Substitutions in a minibinder against Campylobacter cytochrome c553

The starting design is a helical minibinder of 75 residues that rests its first two helices against periplasmic monoheme cytochrome c553 from Campylobacter.

Starting design: GNEYPTDKDLENIYEILKDLVEEVKNGDKDERIINSIRFLIIFLRDLAEEKGTEKGKKIKRKVDKLEKEFEKALQ

Target sequence: MKKIIFFVTAIALGSSLYAADGAEIYKKCNACHGQYADAKYANKVPPLVSVSKEDRLKALEGYKAGTANLYGMGGVMKAQMMKLSMDDIKAVNDFIETLK

Folding the sequences together gives this model.
Amino acid sequence: MKKIIFFVTAIALGSSLYAADGAEIYKKCNACHGQYADAKYANKVPPLVSVSKEDRLKALEGYKAGTANLYGMGGVMKAQMMKLSMDDIKAVNDFIETLK
Amino acid sequence: GNEYPTDKDLENIYEILKDLVEEVKNGDKDERIINSIRFLIIFLRDLAEEKGTEKGKKIKRKVDKLEKEFEKALQ
Repeated sequence: MKKIIFFVTAIALGSSLYAADGAEIYKKCNACHGQYADAKYANKVPPLVSVSKEDRLKALEGYKAGTANLYGMGGVMKAQMMKLSMDDIKAVNDFIETLK
Repeated sequence: GNEYPTDKDLENIYEILKDLVEEVKNGDKDERIINSIRFLIIFLRDLAEEKGTEKGKKIKRKVDKLEKEFEKALQ
């Protein structure tokens, strides 16, 4: 039952391999934010799961744009976000939400 | 054009990395901080090399030096 997306399985197989994969993207975030997005980092960055989905998306977009510098980590977070498309950012934010 | 990363972007990342290494030198040996420093050293070195400018070369040299300070602080 899972969201296996199986009522579209044959087509979704291609889509899954092709579409932004938030879980795969998140593997790059694990070192700082924890495998389950529940780590506080550098005694100042709160666990990602403790931030609302909406606020988290806004922060990620702001980091990519270079306009956010939350907790003094803006330079590093901008560097991470610049490697991601906006679809990638939405996908990773959706994935983090599933970890709550 | 003058696109990402700018020289300022490289400097900002370096300063964050330097501050994290200072925390380790001051005794904060949290494993997550240590692992993140290792990640950021590799990341910034690669980013600076991709830029291929004189500033990028300077940042790479500073990162190499900071890595030695970091490893010494872990001993």

On binder helix 2, R32, I33 and S36 gather around target Y41, while F39, L40 and F43 lie along the target helix that carries V76, A79, Q80 and K83. Binder helix 1 sets I16 against target M73, G75 and V76, and pairs D9 with target K78. Binder Y4 reaches target K78 and M82 from a loop. All structures and changes in binding described here are computed predictions, not measurements.

With Y4E, the binder is predicted to bind about as well as the starting design. The tyrosine's packing against target K78 and M82 gives way to a glutamate that only grazes M82. Elsewhere, binder I13 picks up target V76 and binder I16 loses target G75. The ring appears dispensable, but the substitution is not kept.

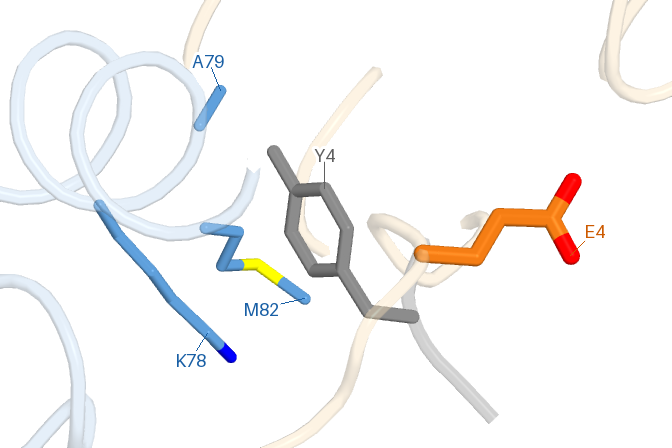
Y4E beside target K78, A79 and M82, with the old side chain in gray, the new one in orange and target residues in blue. In every panel, a dashed line is a polar contact in that particular model; the text goes by what most predictions agree on, which may be fewer bonds.

The I16V design is predicted to bind less tightly than the starting design. Isoleucine covers target M73, G75 and V76, and valine is one carbon smaller. Some packing may be lost, but the variant has no reliable bound structure to confirm this.

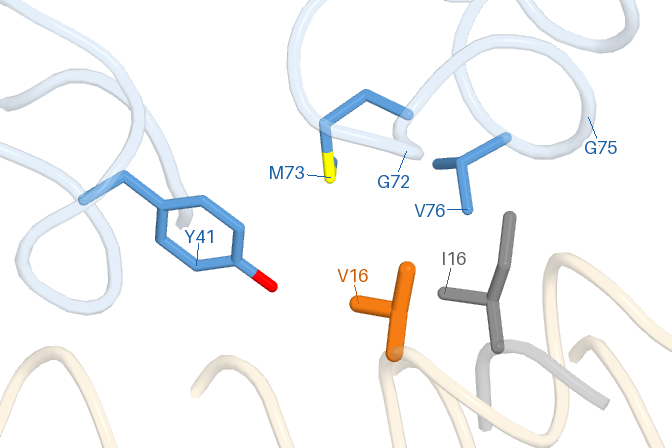
I16V with target Y41, M73, G75 and V76.

Given D9S and R32M together, the binder is expected to bind less readily. Binder D9 forms a salt bridge with target K78, and binder R32 hydrogen-bonds to the backbone of target N30 while lying against C32, A39 and Y41. Both charges are removed and the new contacts are uncertain, so this design alone cannot apportion the loss.

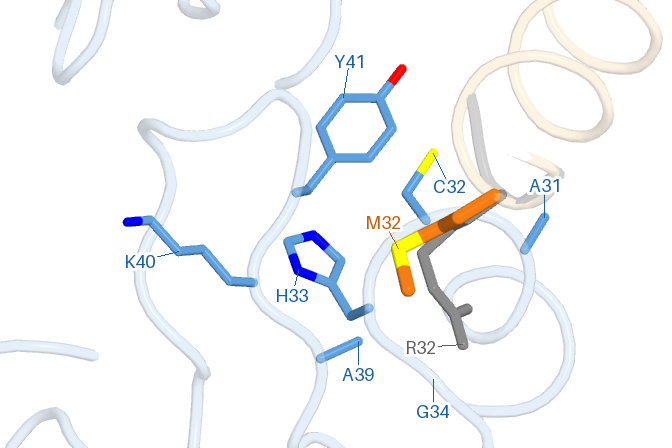
R32M overlaid on the earlier design's pose, near target C32, A39 and Y41.

For Y4P, predicted binding is lower than for the starting design. The variant cannot be placed on the target with confidence. Since glutamate also gives up the tyrosine's packing on target K78 and M82 and is tolerated, the cost may come from proline restricting the loop's backbone.

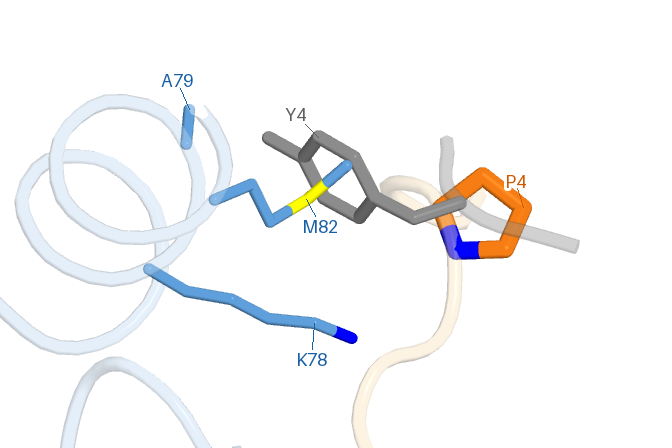
Y4P with target K78, A79 and M82.

Modelled binding under D9L and N12L is impaired. Leucine cannot keep the salt bridge from binder D9 to target K78, and binder N12 only brushes target G75 to begin with. No dependable complex emerges. The missing charge pair is a plausible cause, although neither substitution is tested alone.

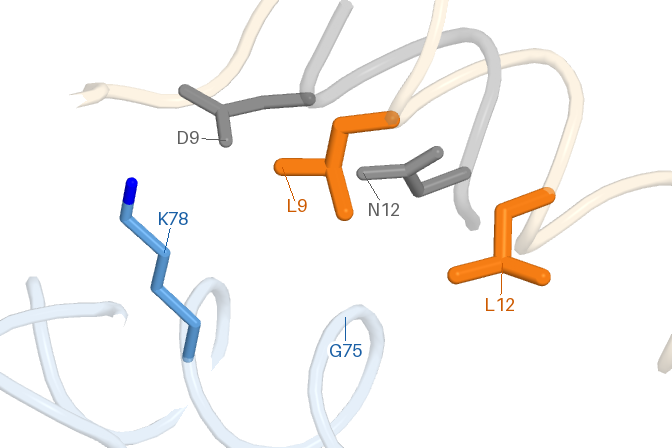
D9L and N12L with target G75 and K78.

R32M on its own gives weaker predicted binding than the starting design. Methionine is long and flexible, but its side chain cannot donate arginine's hydrogen bond to the backbone of target N30. Its placement is unresolved, so that explanation is an inference, but the substitution is costly even without D9S.

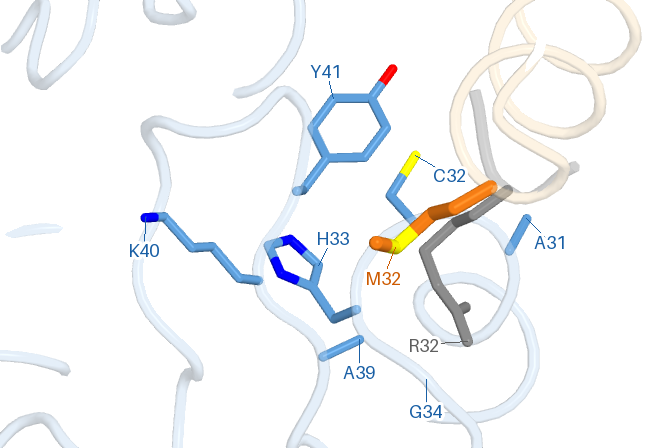
R32M superimposed on the earlier design's pose, with target C32, A39 and Y41.

The F39S design is expected to hold the target less tightly than the starting design. The phenylalanine on helix 2 rests against target Q80. A small, polar serine probably cannot cover the same surface, though the model settles on no clear arrangement for it.

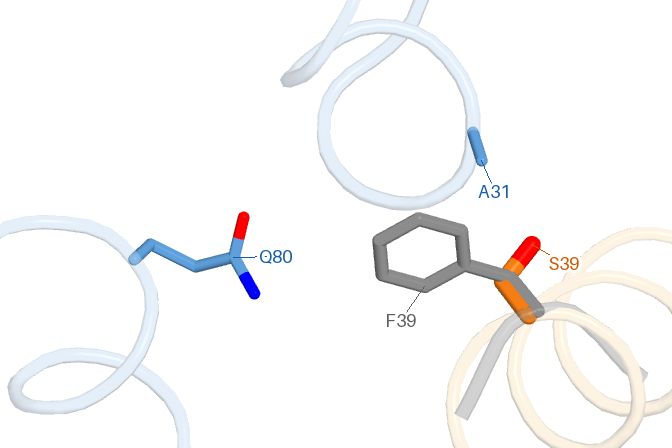
F39S laid onto the earlier design's pose, beside target A31 and Q80.

With I33L, the binder is predicted to bind far more readily. Isoleucine touches target Y41 and A42, whereas leucine keeps only Y41, and binder D28, in a nearby loop, gains a hydrogen bond to target N43. Leucine branches farther from the backbone and generally suits a helix better, which may let this end of helix 2 and the loop sit more favorably. This becomes the best design so far.

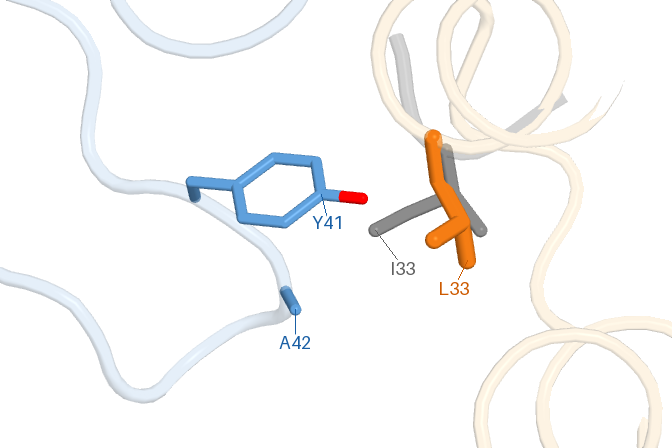
I33L with target Y41 and A42.

For I16V, now added to I33L, computed binding is higher. Valine keeps target M73 and V76 and lets go of G75. Binder L20 comes to rest on target Y41, and binder R32 adds a hydrogen bond to the backbone of target A31. The same substitution is unfavorable in the starting design, so the smaller side chain seems to help only with the fit that L33 provides. Both substitutions are carried forward.

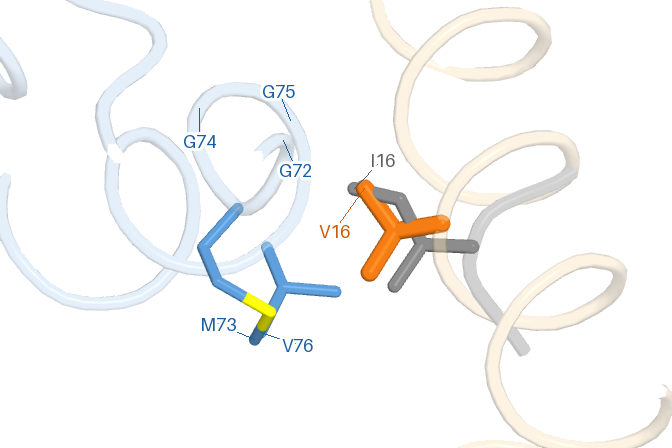
I16V with target G72, M73, G75 and V76.

Predicted binding under F43M and K60I is improved over the best design so far. Methionine lies against target A79, as the phenylalanine does, and binder position 60, on helix 3, has no consistent contact with the target as either lysine or isoleucine. The contacts do not explain the gain, and neither substitution can be credited alone. Both join I33L and I16V in the best design so far.

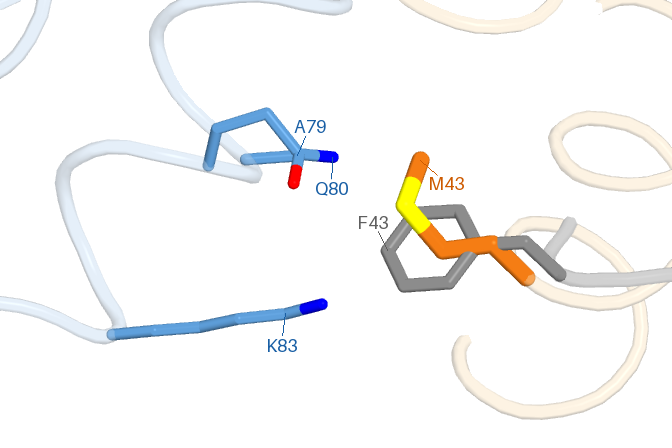
F43M with target A79, Q80 and K83.

Against that design, L20K gives much weaker predicted binding. Leucine on helix 1 offers a nonpolar surface to target Y41. Lysine yields no trustworthy bound model, perhaps because its charge is costly to shield from water at this spot.

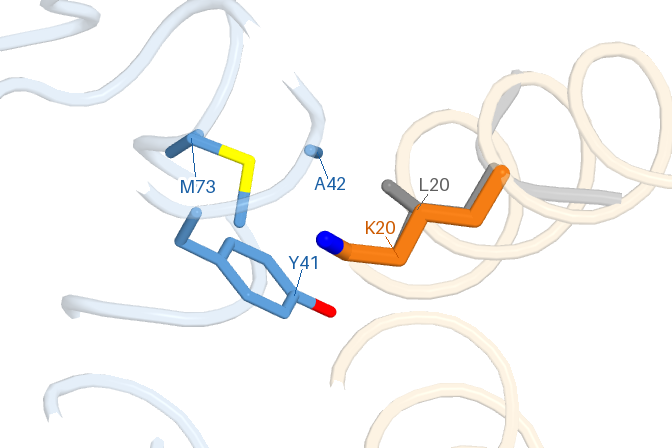
L20K overlaid on the earlier design's pose, near target Y41, A42 and M73.

The L20H design is computed to bind far less tightly than the best design so far. Histidine keeps leucine's contact with target Y41, adds a hydrogen bond to it and reaches target M73. Binder F39 also meets target Q80, but binder L33 loses target Y41. The added contacts do not make up the difference, which suggests that nonpolar packing by both leucines is worth more here than a new hydrogen bond.

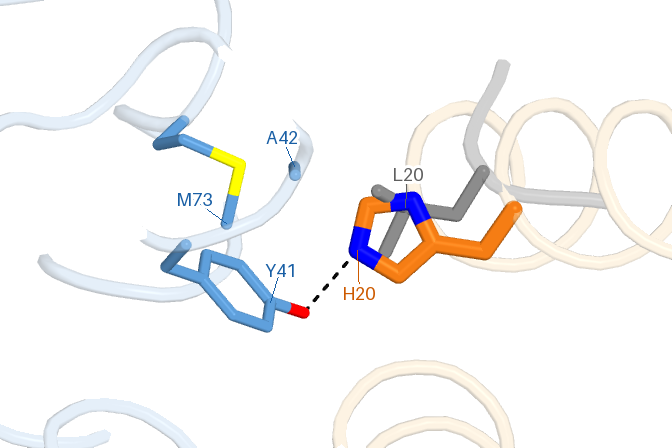
L20H with target Y41, A42 and M73.

Carrying R32T, the binder is expected to bind much less readily. In the best design so far, the arginine hydrogen-bonds to the backbone of target N30 and A31 and lies along A31, C32, A39 and Y41. Threonine's contacts cannot be assigned, but it is probably too short to reach that backbone, despite its hydroxyl group.

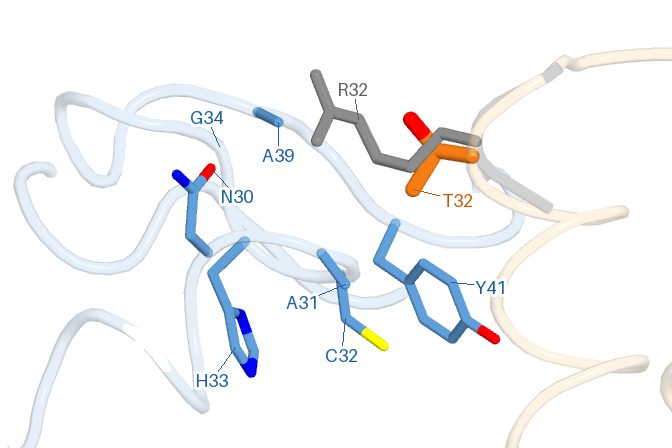
R32T placed on the earlier design's pose, with target N30, A31, C32, A39 and Y41.

For R32L, modelled binding is far lower. Leucine might replace some of the packing made by arginine's stem, but its side chain offers no hydrogen bond to target N30 or A31. How this variant would sit remains uncertain.

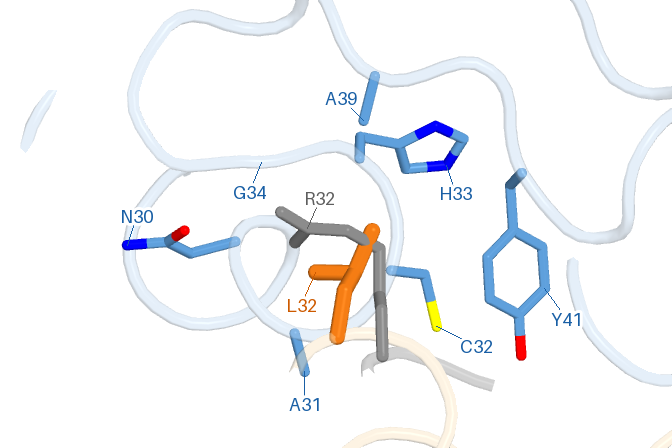
R32L with target N30, A31, C32, A39 and Y41.

Predicted binding under V16Q is about preserved. Where valine rests on target M73 and V76, glutamine lies against G72 and M73 and hydrogen-bonds to N69 and to the backbone of G75 and V76. Binder L20 also gains target M73. The new bonds may only repay the cost of taking an amide out of water. Valine stays in the best design so far.

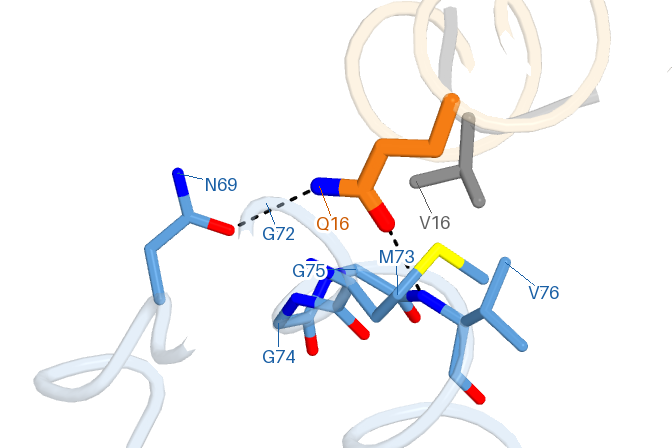
V16Q with target N69, G72, M73, G75 and V76.

R32W is predicted to bind much more weakly than the best design so far. Tryptophan is large and can donate a hydrogen bond, but its rigid ring probably cannot follow arginine's path past target A39 and Y41 to the backbone of N30 and A31. No convincing bound arrangement is found.

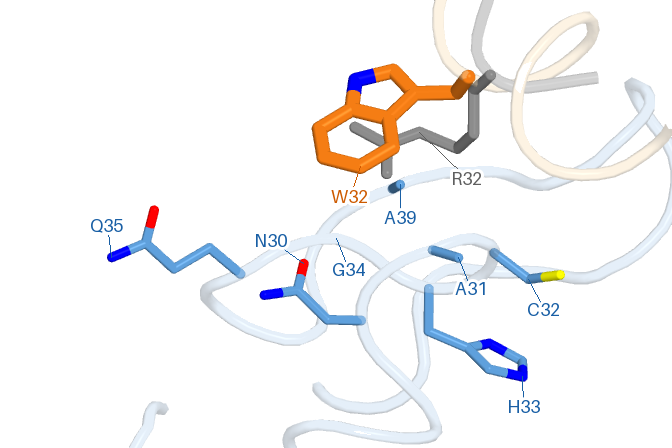
R32W with target N30, A31, C32 and A39.

The S36K design is expected to bind far less tightly. The serine on helix 2 sits against target Y41 and hydrogen-bonds to it. Lysine's position is not reliably modelled, but a long, charged side chain would likely crowd this space and forfeit the bond.

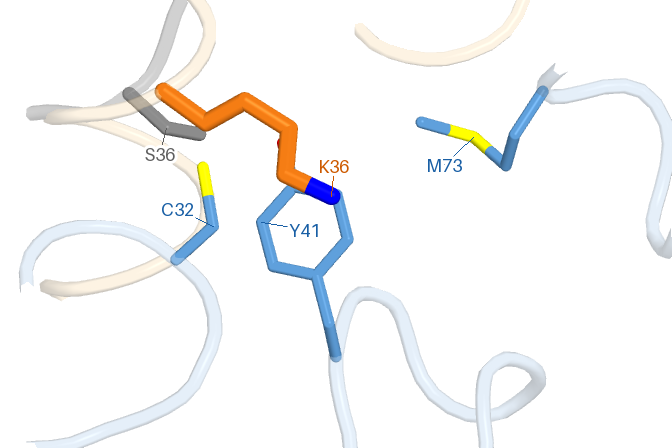
S36K superimposed on the earlier design's pose, beside target C32, Y41 and M73.

With L20W, the binder is predicted to bind far less readily. Leucine fits against target Y41, while the tryptophan variant has no well-defined placement. Its ring may be too bulky, which suggests that size and shape matter here as well as nonpolar character.

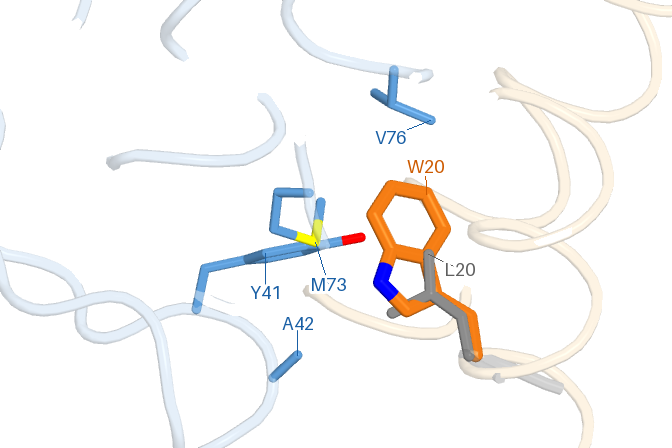
L20W laid onto the earlier design's pose, with target Y41, A42, M73 and V76.

The best design overall carries I16V, I33L, F43M and K60I. It is predicted to bind far better than the starting design, and its interface is modelled with confidence.

Final design: GNEYPTDKDLENIYEVLKDLVEEVKNGDKDERLINSIRFLIIMLRDLAEEKGTEKGKKIIRKVDKLEKEFEKALQ

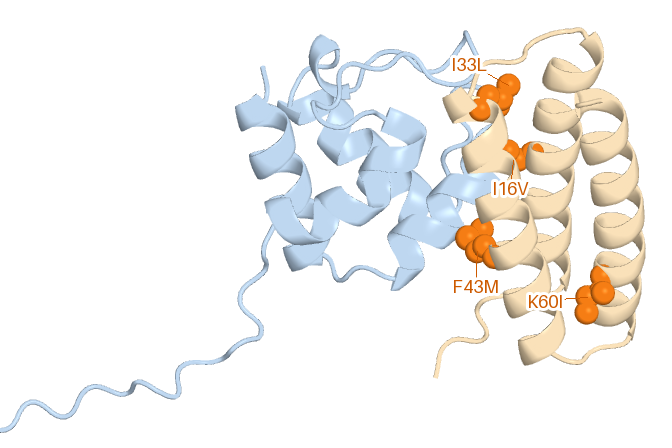
The whole final complex, with the target in pale blue, the binder in pale orange and side chains that differ from the start as orange spheres.

The predictions favor a binder that fits closely around target Y41, with leucines at binder positions 20 and 33 and a small, hydrogen-bonding serine at 36. They also favor arginine at binder position 32, which both packs on Y41 and reaches the backbone of target N30 and A31. Binder D28 adds a hydrogen bond to target N43 beside this cluster.

Along the target surface from M73 to A79, the preferred design uses moderately sized nonpolar side chains: binder I13, V16, L40 and M43, the last tested only together with I60. Valine at 16 is favored once L33 is present, and glutamine does about as well. Binder D9, paired with target K78, is reasonable to retain, although it is never changed alone, and binder position 4 accepts tyrosine or glutamate in the starting design.

The predictions weigh most heavily against lysine, histidine or tryptophan at binder position 20, threonine, leucine or tryptophan at 32, and lysine at 36. They also disfavor methionine at 32, proline at 4 and serine at 39. Extra hydrogen bonds do not by themselves raise predicted binding, so keeping the fit around target Y41 comes first.